# A nanobody against FAD synthase from the TACK group

The nanobody covers a patch of FAD synthase where isoleucines from several strands and a nearby helix lie beside an exposed glutamate. Charged side chains on the surrounding helices and loops form the rim.

Target sequence: MDSEESGRKDKIVLAEGTFDLLHYGHIHYLTNAKKAGGENSKLIVIVARDKTVEKLKGRKPIIPEDQRRAIVESLKVVDEAILGYEDMDMGKVIEKIKPDIIALGYDKKEVEEYLKKYVREKNLNIEVIRIGKFGDKEPSSSSSIRKKIIEEYQSQSNSNKSE

Starting nanobody: QVQLVESGGGLVQAEGSLRLSCLVSGDLSRVISMGWYRQAPGKQREFVARIYVLGDIEYADSVRGRFTISKDNSKKTLYLQMGSLQPEDTAVYYCRLLGRRTYWGQGTQVTVSS

Predicted structure:
């Protein structure tokens, strides 16, 4: 009776992020999240809503949420991408998705600690992991890409224009 | 472990309406999304509409405003209300459920006559 034992081999891995101005750091994170679930895992990605990001960072992402979701879903390692709740309630997401693994970005140590405590206190069978950072080579973040674009535009304006 | 049975297809005149049903049975503890896809003769299967477990609904641009997806949890049934049907909506319509695995129904034929 392999179905009873093997029913736990098909894991659901939950990842999350804004995924604005997609770069290889995002691919590294999602690829390693998928690998953590093993063969036949489903990688489900929660994409932050524009309003969520605006509340947290003071500005909307460059790419609108419907496009960010669609772009993430087109990635080979992603099984489905879903827009998150505006209030960022990870508990509600966990209740609905019921993941086997939550894979967090390298910069989410406090969220990792909170979720590990949450999982332990609720006696949930969920593994919480944090994926390591992809190098320091530029561009490695959406903010660094934005800075480069702004700097190049300002440099072009200052050095005069061909028109 | 999960079974999907579509119904409600048939022949309808252009500008007409149909409601497709998909009865879902088996283990529903890990549903991520449920939706409808369709395949016209000679074409690849294409997305029509989807309900995500978090509540959002997505439609293909070609059906937005004409089709409505919904579900009834007590009846374990997914619906597709199709209005303003055109001949290009003619296809076999499939119910899809994504959970720990992907499940497909057998399909139901919708034919829209001009």

Residues are numbered sequentially along each chain, not by an antibody scheme. All structures and binding changes here are computational predictions, with nothing measured at the bench. Each design is built on and compared with the baseline, the best sequence so far.

## CDR3, CDR1 and the area around target E80

The first design combines L98S and R101V in CDR3. Binder L98 lies against target K42 and E80, while binder R101 forms a salt bridge with target D10. The result is a far poorer predicted binder, with no reliable placement on the target. Losing a nonpolar contact and a charge pair together may be too costly, but their shares cannot be separated.

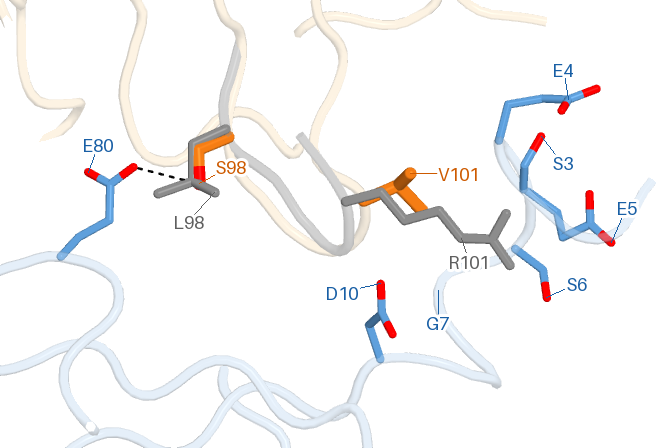
L98S and R101V near target D10 and E80, with old side chains gray, new ones orange and target residues blue. These views use one predicted model apiece and draw its polar contacts as dashes; only those that persist from model to model count as bonds in the text.

Next come S29A and S33D in CDR1, where S29 only grazes target K98 and S33 hydrogen-bonds to target E80. This pair also makes a much poorer predicted binder. Its position is uncertain, so no new contacts can be assigned. An aspartate facing E80 is the chemical suspect, although this design alone cannot establish that.

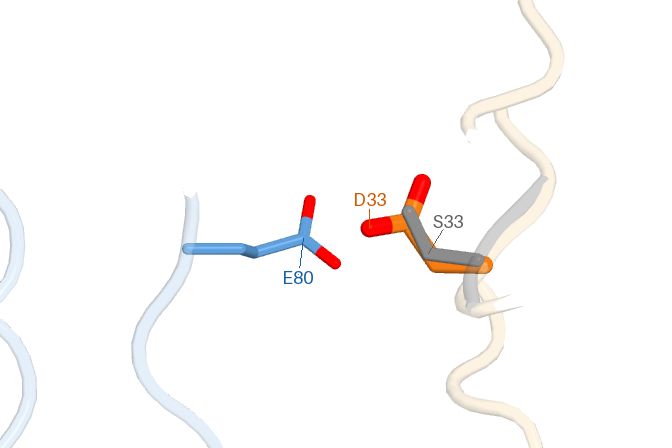
S33D beside target E80, with the variant laid onto the baseline's pose.

S33H puts an imidazole ring in place of the hydroxyl that bonds to target E80. The design is a far poorer predicted binder and finds no dependable pose. Histidine can donate a hydrogen bond, so the likely difficulty is its bulk or geometry.

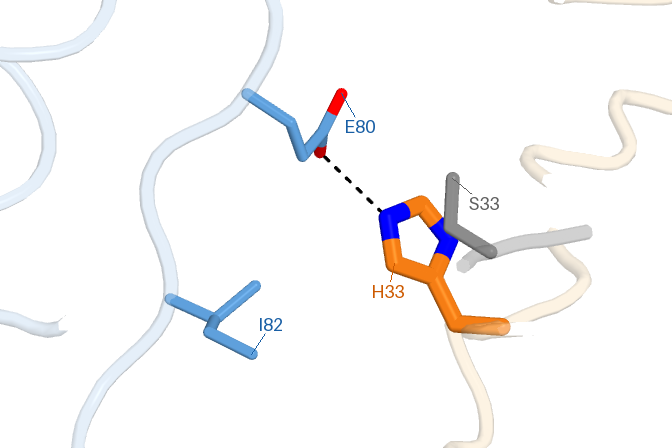
S33H with target E80 and I82.

G99R adds a long, positive side chain where CDR3 just brushes target I12 and K42. The design is a comparable predicted binder, and the baseline stays. R99 touches the same residues just as lightly. Elsewhere, binder R100 gains contact with target D10, while binder R30 loses its salt bridge to target D100. The new arginine appears to be tolerated without finding a partner.

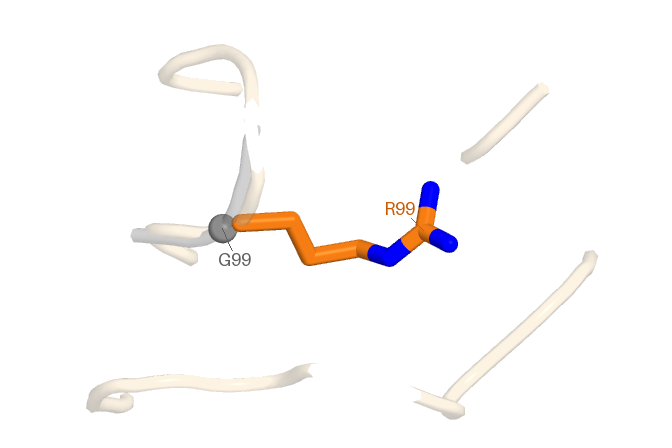
G99R, with no target residue close enough to be drawn.

S33D now appears alone, again replacing the hydrogen-bond donor to target E80. It gives a much poorer predicted binder with no trustworthy pose. This replacement is therefore enough to cause a drop without S29A, probably because it trades a hydrogen bond for repulsion between two carboxylates.

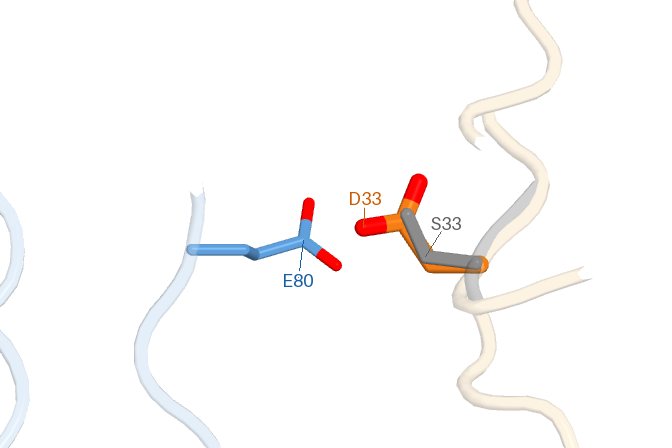
S33D alone next to target E80, with the variant laid onto the baseline's pose.

## The isoleucine patch and its charged rim

I32R changes the CDR1 residue that nestles among target I12, I44 and I97. A far poorer predicted binder results, and the model cannot settle on a complex. Those three isoleucines offer nothing to offset a charge, so burying arginine among them is probably expensive.

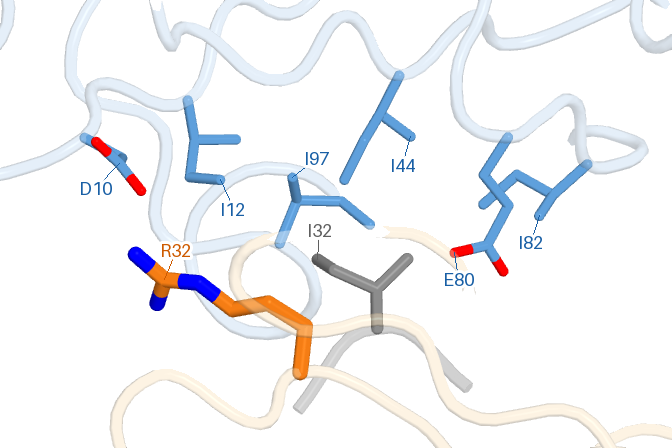
I32R with target I12, I44, I82, I97, D10 and E80.

The following design pairs S29A with V53A. Binder S29 skims target K98, and V53 in CDR2 rests against target K96 and I97. Together they yield a much poorer predicted binder. A29 has no steady contact, and A53 hardly reaches the valine's partners. Binder T102 gains a hydrogen bond to target K42, but binder R100 loses contact with target I12. The missing valine methyls are a plausible cause, though neither replacement is tested alone.

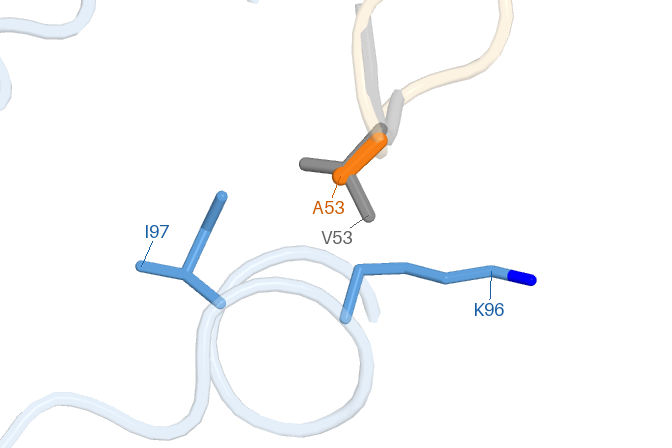
V53A opposite target K96 and I97.

R100I and R101L replace both CDR3 arginines. Binder R100 hydrogen-bonds to the backbone of target D10, leans on target I12 and pairs with target D100, while binder R101 pairs with target D10. The design is a far poorer predicted binder. I100 still lies against target D10 and I12, but L101 only grazes target D10 and K42. Nonpolar contact apparently cannot make up for the lost hydrogen bond and salt bridges.

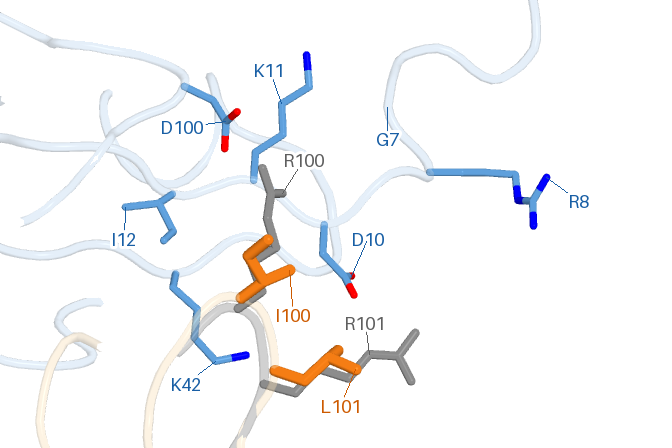
R100I and R101L with target D10, I12, K42 and D100.

D56K and L98K introduce two lysines. Binder D56 forms a salt bridge with target R49, and binder L98 contacts target K42 and E80. This is another much poorer predicted binder, lacking a credible pose. Each lysine could meet a like charge, at target R49 and K42 respectively, so either or both may be responsible.

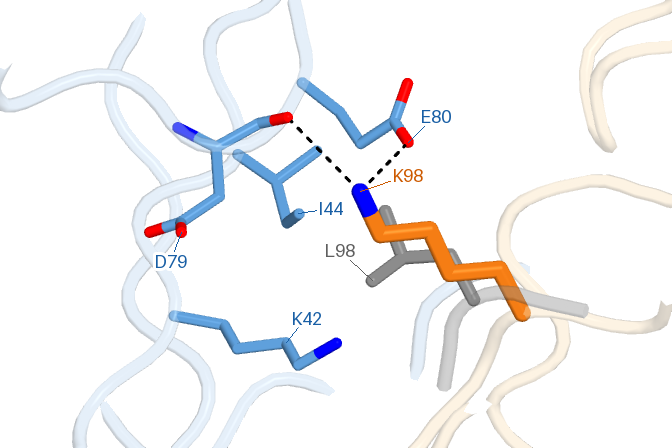
L98K with target K42, I44, D79 and E80.

I32L moves a methyl branch on the side chain that sits among target I12, I44 and I97. The design is a better predicted binder and becomes the baseline. L32 keeps all three partners. Binder R30 gains contact with target I12, while binder V53 loses contact with target I97. Leucine may fit the patch more comfortably while keeping it nonpolar, although the contacts alone do not explain the gain.

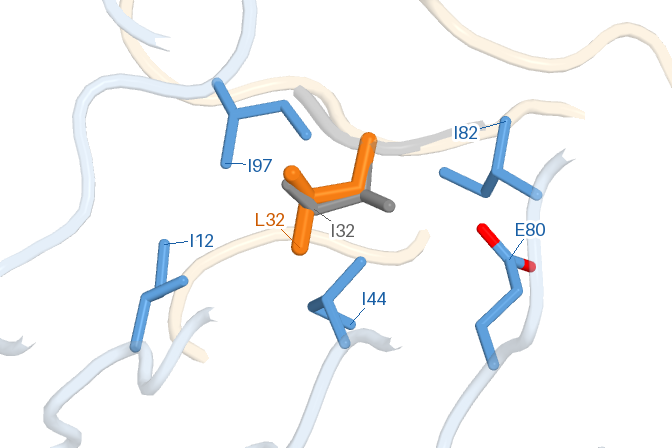
I32L among target I12, I44, I82, I97 and E80.

## Around target R69, E73, E80 and K42

On the baseline carrying L32, R50M removes a CDR2 charge that forms salt bridges with target E73 and E80 but also sits close to the positive target R69. The outcome is a poorer predicted binder. M50 makes no consistent contact with the target. The two salt bridges seem to be worth more than relief from the neighbouring like charge.

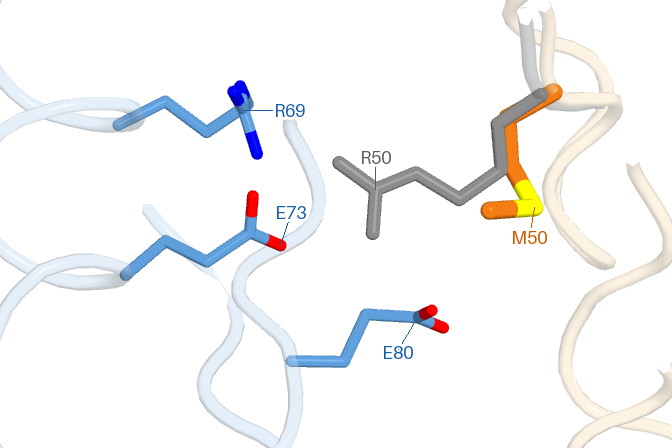
R50M facing target R69, E73 and E80.

T102I replaces a CDR3 threonine that lightly touches target K42. It produces a far poorer predicted binder whose placement is unresolved. So faint a contact does not explain so large a drop. The threonine might support the loop's shape, but that is conjecture.

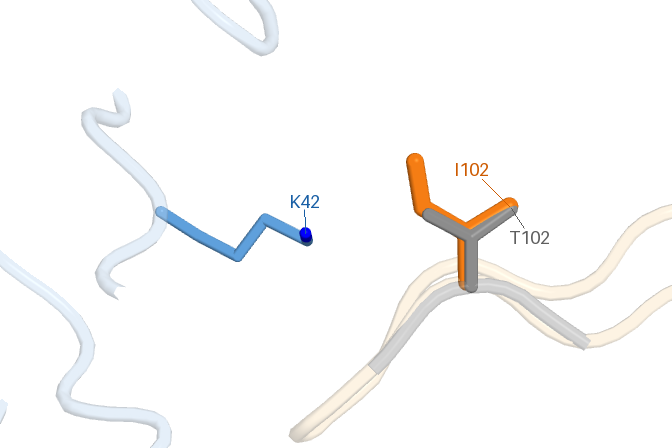
T102I near target K42, with the variant laid onto the baseline's pose.

R50Y offers an aromatic ring and a hydroxyl in place of the arginine that bridges target E73 and E80 beside R69. The design is a much poorer predicted binder. Y50 lies against target E80 and hydrogen-bonds to it, but both salt bridges are gone. Binder V53 regains contact with target I97, and binder E58 is no longer close to the like charge of target E73. These apparent benefits fall short, which suggests, as methionine does, that position 50 needs its positive charge.

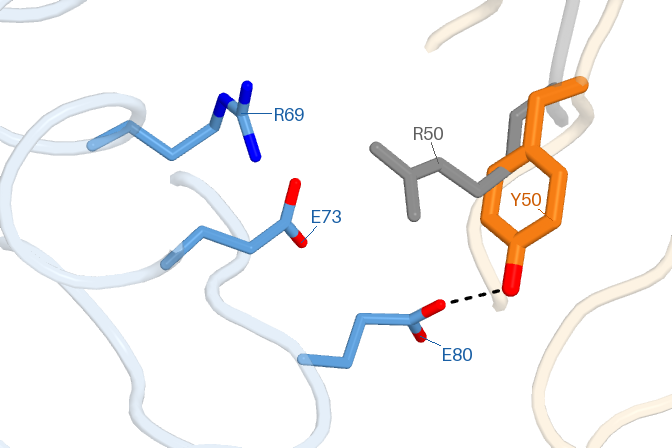
R50Y with target R69, E73 and E80.

Y52F removes the hydroxyl from a CDR2 tyrosine that hydrogen-bonds to target R69 and lies over target E80 and I82. A better predicted binder emerges, and F52 joins L32 in the baseline. The ring retains its contacts with E80 and I82 and now rests against R69 without a hydrogen bond. The hydroxyl's bond may not have repaid the cost of shedding water.

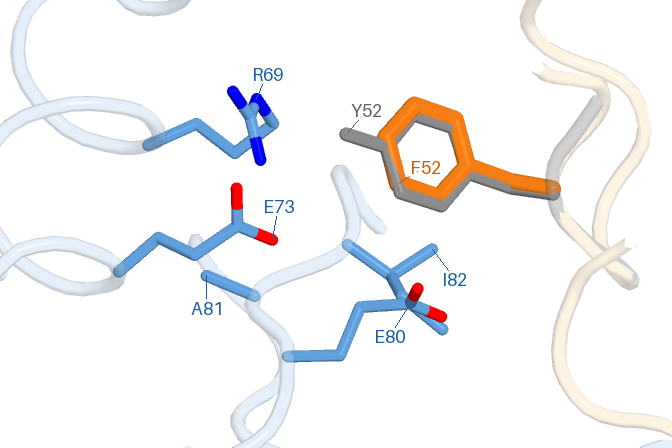
Y52F with target R69, E73, E80, A81 and I82.

S29D and S33T change two CDR1 serines, the first grazing target K98 and the second hydrogen-bonded to target E80. The design is a better predicted binder, and both replacements are kept. D29 has no lasting target contact, whereas T33 preserves the hydrogen bond and also presses against E80. Threonine's extra methyl is an appealing explanation, consistent with a site that suits a small hydroxyl-bearing residue, but neither replacement is isolated.

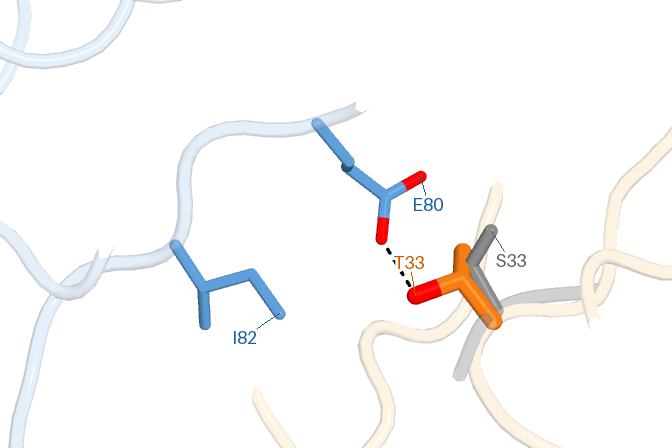
S33T beside target E80 and I82.

## What the target favors

The best design carries S29D, I32L, S33T and Y52F. It is a far better predicted binder than the starting nanobody, and its interface is modelled with confidence.

Final sequence: QVQLVESGGGLVQAEGSLRLSCLVSGDLDRVLTMGWYRQAPGKQREFVARIFVLGDIEYADSVRGRFTISKDNSKKTLYLQMGSLQPEDTAVYYCRLLGRRTYWGQGTQVTVSS

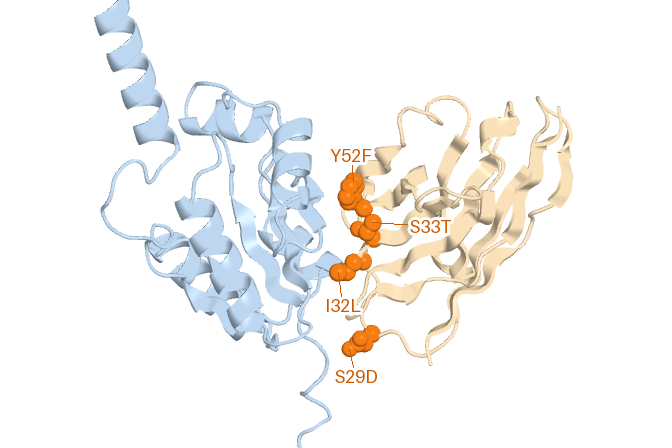
The final complex, with the target pale blue, the binder pale orange and side chains that differ from the start shown as orange spheres.

The predictions favor nonpolar side chains over the target's isoleucines. Binder position 32 prefers leucine, which finally rests on target I44 and I97, and position 52 prefers phenylalanine against target R69, E80 and I82. Binder V53 and L54 extend this cover to target K96 and I97, with L54 also reaching target I82, Y85 and V93.

Around target E80, the predictions favor a small hydrogen-bond donor, serine or threonine, at binder position 33, and arginine at position 50 to pair with both target E73 and E80. Binder L98 adds contact with target E80 and K42, though its replacements are tested only in pairs.

The rim is matched by opposite charges. Binder D56 meets target R49, binder E58 meets target R69, and binder R100 and R101 meet target D100 and D10. Their individual contributions remain untested.

The predictions argue against arginine at binder position 32, aspartate or histidine at 33, methionine or tyrosine at 50, isoleucine at 102, and making both CDR3 arginines nonpolar. They reward small refinements of shape that preserve the charge pairs.